The starting design is a 67-residue helical minibinder directed at a Rieske 2Fe-2S domain-containing protein from Cyanophyceae. All structures and binding effects described here are computed, and none has been measured.

Target sequence: MALAEDGKQIEANALLATAKPGIPILVKGLPDRSVDYLIIQDGPQIAEYAISPICTHLGCTVEWDLEKNHFICPCHGSQYDSQGRVVRGPAKRSLPLITVVVKQNPIRLVDRKPAVDPR

Starting design: QSREERIRENAERMRREMEEFVRKNPGASKEEIQDKLLEIAKVLEKSFKDEKEYHETYHIVWKRFMQ

Here is the predicted structure of the unmutated complex.
């Protein structure tokens, strides 16, 4: 299940009451204790995917840059848009996606790519 | 030709072009240097056997110019 940084379970309605569309939220909830970026879409609604923060160049963790509205890798400067599509190298591939199940309360992360890439 | 030899040769080719760029553009910003490195890597795209060679080669050259 998806967890906030403080380890509390994420309730969809509570999250949407304060979330801002277009600003990714760092969450936990996969068995390997990794973090992923939860995406809030217009509506607002929680996207059915999260974005892996692992740069596709050499594996550094990307960070969200509020001014550029991009994920930026601190290691070699790769950049990705708000949907994780690569927009500046050296990375050549988009960030991997993680499935989010939003019809459950609390919401859950599943270590599986979406059946259809929404990008 | 071995993977190690290919990486060494491609890194050397990229390094020479980067040194020429920096010599001609002594005031280049870190962003401009990075953009040039991306351009050079694109020109040599077919010289890399796979993405892993591209990544390793890019990293070797990047460290020299971006510290």
């Amino acid at each position: 299940m998806a967890l906030a940084e403080d380890g509390k379970q994420i309730e969809a309605n509570a999250l949407l009451a304060t979330a801002k569309p277009g600003i990714p939220i760092l969450v936990k909830g996969l068995p390997d204790r990794s973090v992923d970026y939860l995406i809030i879409q217009d509506g607002p609604q929680i996207a059915e995917y999260a974005i892996s923060p692992i740069c596709t160049h050499l594996g550094c963790t990307v960070e969200w840059d509020l001014e550029k509205n991009h994920f930026i890798c601190p290691c070699h400067g790769s950049q990705y848009d708000s949907q994780g599509r690569v927009v500046r190298g050296p990375a050549k591939r988009s960030l991997p996606l993680i499935t989010v199940v939003v019809k459950q309360n609390p919401i859950r992360l599943v270590d599986r790519k979406p059946a259809v890439d929404p990008r | 030709q071995s993977r190690e030899e290919r990486i060494r040769e491609n890194a050397e080719r990229m390094r020479r072009e980067m040194e020429e760029f920096v010599r001609k553009n002594p005031g280049a910003s870190k962003e401009e240097i990075q953009d040039k490195l991306l351009e050079i890597a694109k020109v040599l795209e077919k010289s890399f056997k796979d993405e892993k060679e591209y990544h390793e080669t890019y990293h070797i050259v990047w460290k020299r110019f971006m510290q």

The binder rests its second and third helices against loops of the target. On helix 2, Q34 lies against target R88, D35 forms a salt bridge with that arginine, and L38 covers target G89 and P90. On helix 3, E51 pairs with target R93. Binder Y54 hydrogen-bonds to the backbone of target P90 and touches both that proline and K92, while binder Y58 also leans on P90. Binder H55 meets target H57, binder H59 contacts target L58 and hydrogen-bonds to H76, and binder W62 lies over target C75 and H76.

Each variant is made from, and compared with, the template, meaning the best design up to that point. All mutations are in the binder.

## Variant 1: Q34Y/E51W/Y58M

The Q34Y/E51W/Y58M variant's predicted affinity for the target decreases. No reliable binding pose emerges, so the new contacts are unknown. The mutations put a bulky ring beside target R88, remove the carboxylate paired with target R93, and replace the ring on target P90 with a flexible chain. Any of these could be responsible, and the starting design remains the template.

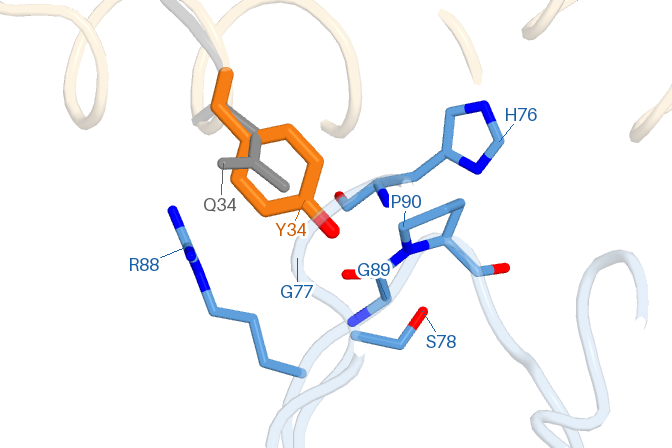
Q34Y near target H76, R88, G89 and P90, with the variant laid onto the template's pose and the old side chain in gray, the new one in orange and target residues in blue. Only one of the repeated predictions is pictured each time, with dashes for its possible hydrogen bonds; the text counts only contacts that most of the models share.

## Variant 2: E31D/D35T/H59D

Incorporating E31D/D35T/H59D is predicted to boost affinity. On helix 2, E31 only grazes target R88, whereas D31 forms a salt bridge with it. T35 hydrogen-bonds to the same arginine in place of the D35 salt bridge, so the charge pairing moves one helical turn. On helix 3, D59 retains the contact with target L58 and the hydrogen bond to target H76, although it no longer packs against that histidine. The gain cannot be assigned to one mutation, and all three enter the template.

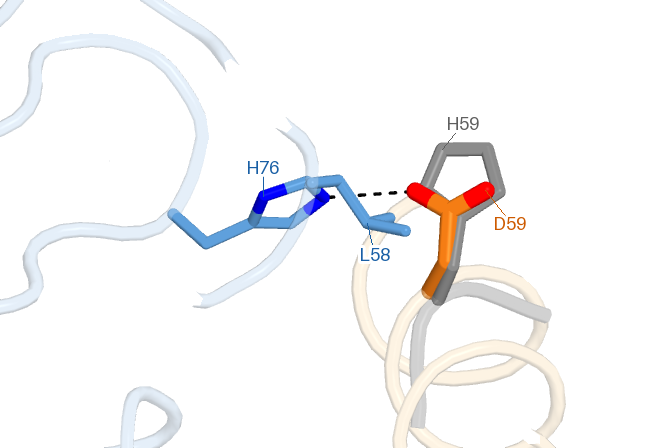
H59D beside target L58 and H76.

## Variant 3: L38V

With L38V, the binder is expected to hold the target more loosely than the template does. L38 on helix 2 spans target R88, G89 and P90, but the valine variant cannot be placed with confidence. Valine is also hydrophobic, yet it is shorter and less suited to a helix, and it may fail to reach the loop. L38 is retained.

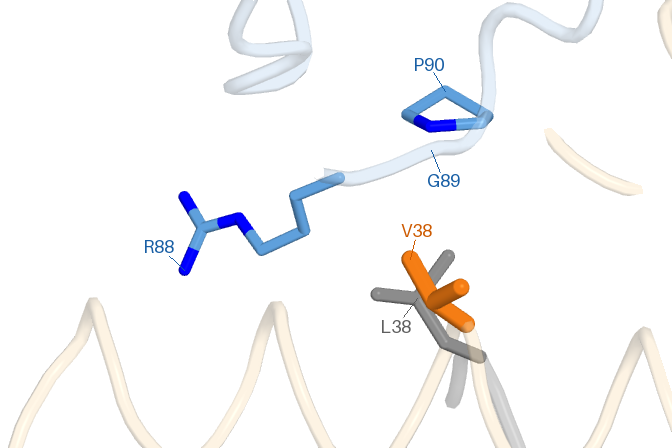
L38V beside target R88, G89 and P90.

## Variant 4: Y58N

When introduced into helix 3, Y58N severely impairs predicted binding. The tyrosine rests on target P90, and without it the model finds no dependable pose. Aromatic rings pair well with proline, and a small polar amide probably cannot supply that broad surface. The template keeps Y58.

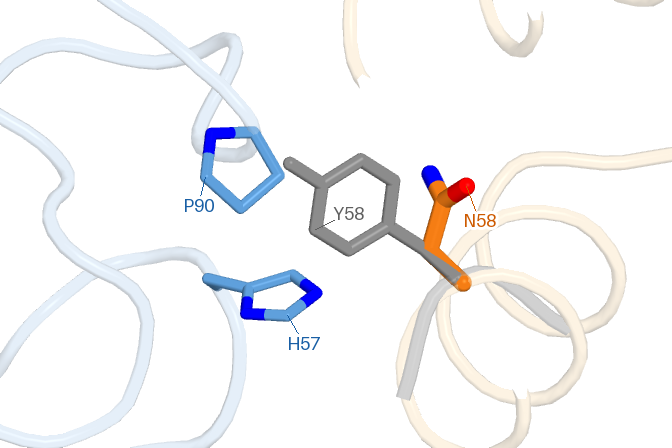
Y58N near target H57 and P90, with the variant laid onto the template's pose.

## Variant 5: D59N

The D59N variant's computed affinity falls. Like aspartate, asparagine touches target L58 and hydrogen-bonds to target H76, so the contacts alone do not explain the loss. The side chains are nearly the same size, which suggests that the charged carboxylate is the better partner for this histidine. D59 stays.

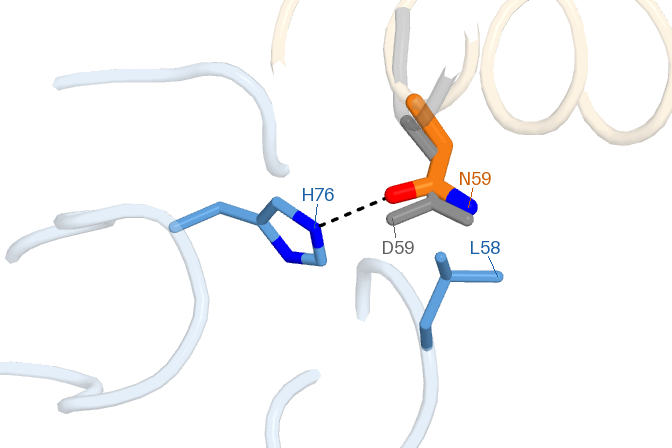
D59N beside target L58 and H76.

## Variant 6: T35D/H55Y/D59F

Incorporating T35D/H55Y/D59F is expected to reduce affinity. In the template, T35 hydrogen-bonds to target R88, H55 lies against target H57 and L58, and D59 hydrogen-bonds to target H76. The variant's pose is uncertain. Phenylalanine cannot reproduce the bond to H76, and the larger rings may crowd the loops, but the individual effects are unresolved. None of the mutations is kept.

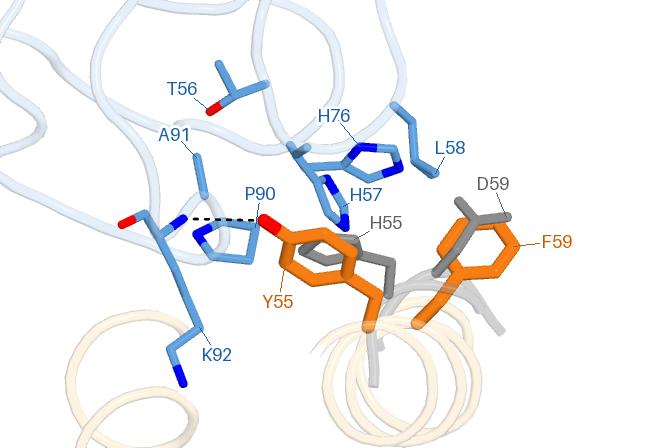
H55Y and D59F near target H57, L58, H76 and P90.

## Variant 7: E45H/E51Q/Y58W

The E45H/E51Q/Y58W variant is modelled as a much looser binder than the template, and it has no well-defined pose. Binder E45 makes only a glancing contact with target K92, while binder E51 lies along that lysine and forms a salt bridge with target R93. The variant removes both negative charges near this basic patch and enlarges the ring that meets target P90. Lost charge and added bulk are both plausible causes, and the template is unchanged.

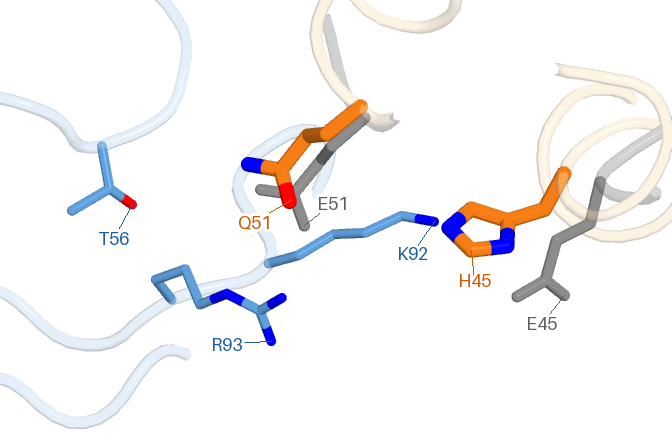
E51Q and E45H near target T56, K92 and R93, with the variant laid onto the template's pose.

## Variant 8: W62T

In this binder, W62T weakens predicted binding. The tryptophan, near the end of helix 3, covers target C75 and H76, whereas the threonine variant has no trustworthy placement. Threonine is probably too small to cover this edge of the site, and W62 is retained.

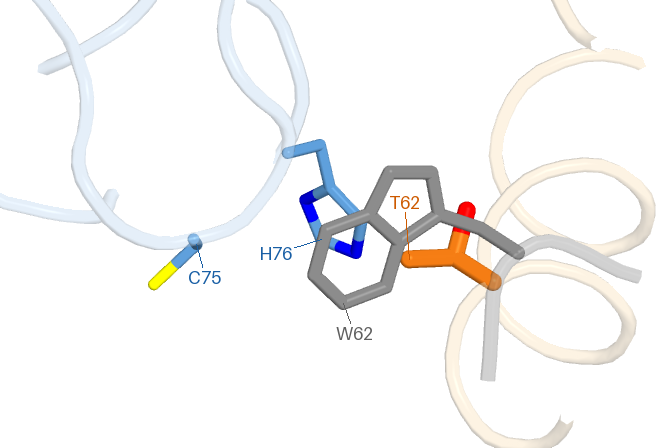
W62T beside target C75 and H76.

## Variant 9: I33K

The I33K variant's predicted affinity increases. Neither isoleucine nor lysine at this helix 2 position makes a persistent contact with the target, so the interface offers no explanation. An indirect effect on the binder's fold or overall charge is possible. K33 joins the template.

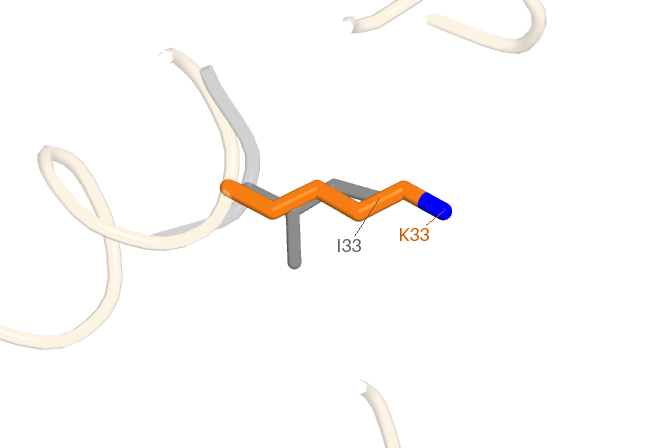
I33K, with no target residue close enough to be drawn.

## Variant 10: E51K

Incorporating E51K is predicted to reduce affinity sharply. The glutamate contacts target K92 and pairs with target R93, and reversing its charge leaves no credible pose. A lysine here would face positive side chains, so repulsion probably compounds the loss of the salt bridge. E51 stays.

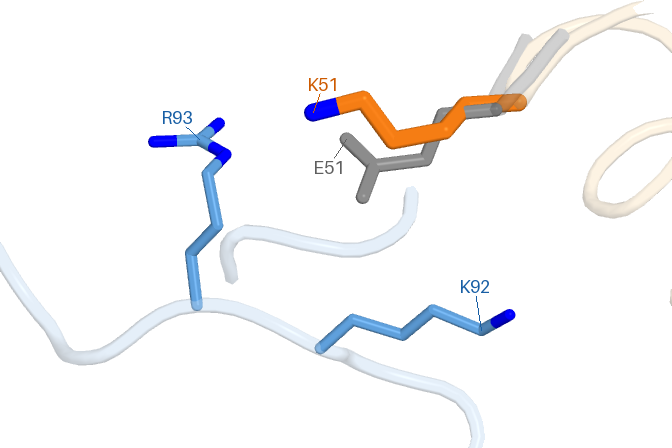
E51K beside target K92 and R93.

## Variant 11: E51A

With E51A, the binder is computed to bind more loosely than the template. Alanine loses the contacts with target K92 and R93 and makes no lasting ones of its own. Binder H55 gains a hydrogen bond to target H57, which apparently does not compensate. The penalty is smaller than for E51K, consistent with alanine removing an attraction without adding a repulsion. The glutamate is again retained.

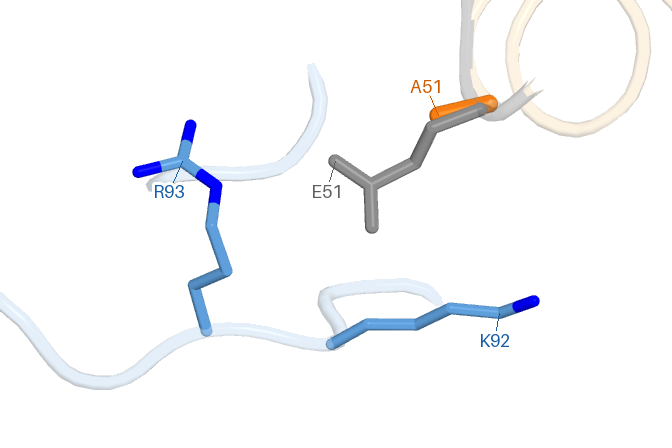
E51A beside target K92 and R93.

## Variant 12: H55N

When introduced into the template, H55N greatly improves predicted binding. The histidine simply rests against target H57 and L58. Asparagine preserves those contacts and adds hydrogen bonding with H57 that involves the backbone of each partner. Its compact amide may let helix 3 settle against this loop in a geometry that a ring disfavors. Although binder E51 loses its packing against target K92, the overall gain is large and N55 is carried forward.

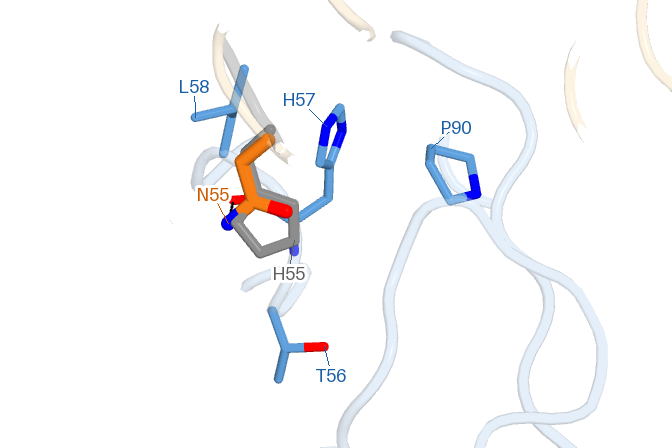
H55N beside target T56, H57, L58 and P90.

## Variant 13: Y54M/D59E/W62F

The Y54M/D59E/W62F variant's expected affinity drops steeply, and its pose is unresolved. Methionine lacks the hydroxyl with which Y54 can bond to the backbone of target P90. Glutamate keeps the charge near target H76 but lengthens the side chain, and phenylalanine offers target C75 and H76 less surface than tryptophan. The substitutions look moderate, but they disturb much of helix 3 at once and their shares of the loss are unknown. None is adopted.

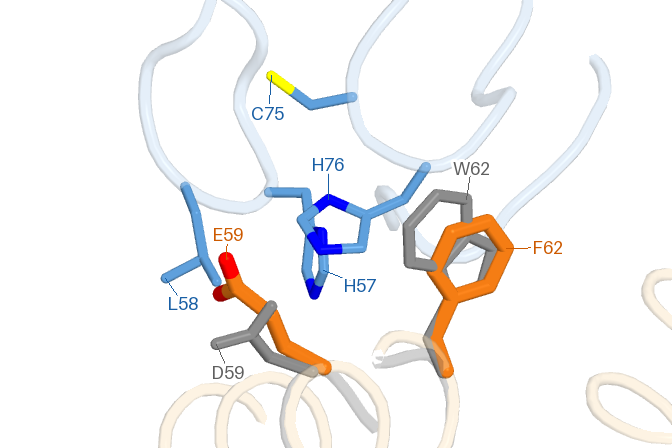
W62F and D59E near target H57, L58, C75 and H76, with the variant laid onto the template's pose.

## Variant 14: E45D/Y54L/Y58M

Incorporating E45D/Y54L/Y58M is predicted to lower affinity greatly, and no convincing pose is found. E45D shortens a side chain that scarcely reaches target K92. The other mutations remove both tyrosines from target P90, along with the hydrogen bond to its backbone. Hydrophobic character alone may be insufficient around this proline, although no mutation is isolated here. The template stands.

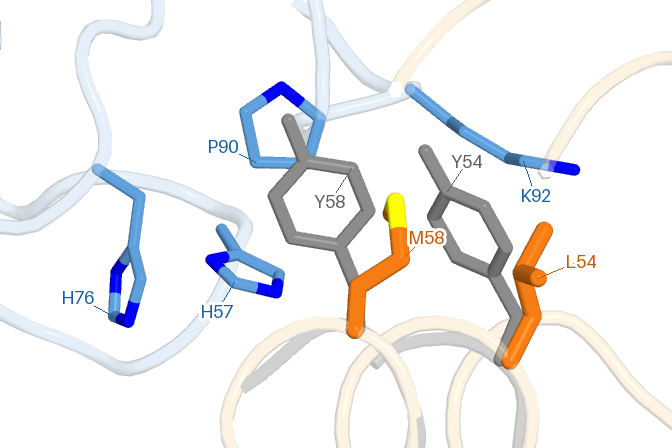
Y58M and Y54L near target H57, H76, P90 and K92, with the variant laid onto the template's pose.

## Variant 15: L38D

The L38D variant is modelled as a far looser binder than the template. Aspartate only brushes target R88, G89 and P90, where leucine sits snugly. New hydrogen bonds appear between binder D31 and target R88, and from binder Q34 to the backbone of target H76 and G77, but they do not offset the loss. Together with L38V, this suggests that the position needs both length and nonpolar surface, even beside an arginine. L38 is kept.

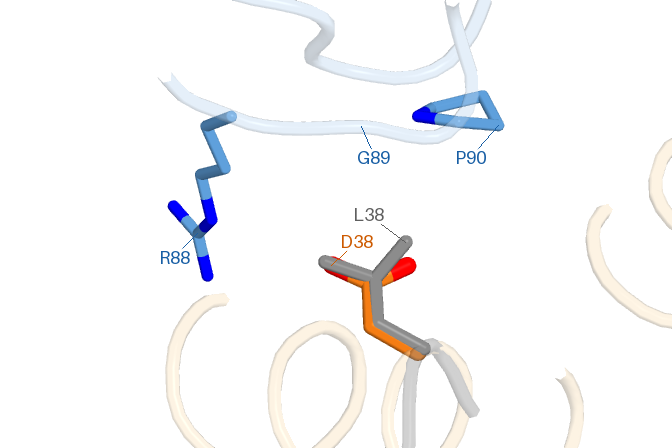
L38D beside target R88, G89 and P90.

## Variant 16: Y54Q

In this binder, Y54Q strongly impairs predicted binding and leaves the pose undetermined. Tyrosine both packs against target P90 and K92 and hydrogen-bonds to the P90 backbone. Glutamine can donate a hydrogen bond, but it probably lacks the reach and flat surface to fill both roles. The template retains Y54.

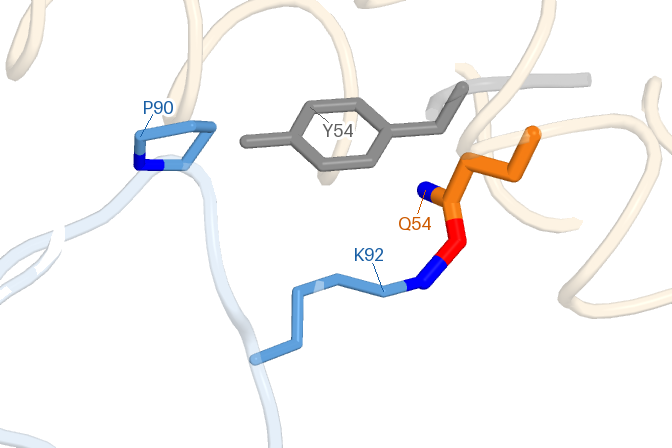
Y54Q beside target P90 and K92.

## Final design and preferences of the target

The best design is variant 12, which carries E31D/I33K/D35T/H55N/H59D. It is predicted to bind far better than the starting design, and its interface is modelled with confidence.

Final design: QSREERIRENAERMRREMEEFVRKNPGASKDEKQTKLLEIAKVLEKSFKDEKEYNETYDIVWKRFMQ

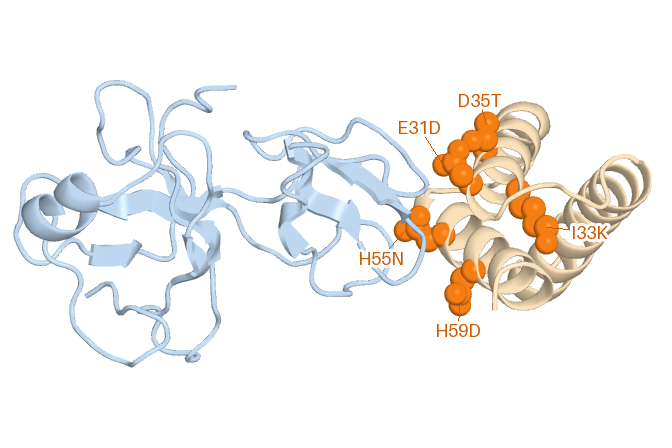
The final complex, with the target in pale blue, the binder in pale orange and the side chains that differ from the start as orange spheres.

The predictions favor a nonpolar and aromatic center around target G89 and P90, supplied by binder L38, Y54 and Y58, with Y54 also bonding to the backbone. The target's flanking arginines suit acidic partners: binder E51 for R93, and binder D31, supported by T35, for R88, although D31 and T35 are favored only as part of a combined change.

Along the target's histidine-bearing loops, the models prefer a compact amide at binder position 55 for H57, aspartate at 59 for H76, and a large ring, tryptophan, at 62 over C75 and H76. Binder K33 is also favored, for reasons the contacts do not reveal.

The changes predicted to be most harmful on their own are a positive charge at binder position 51, aspartate at 38, and a polar amide in place of the tyrosine at 54 or 58. Shrinking L38 or W62, or removing the charge of E51 or D59, is also best avoided.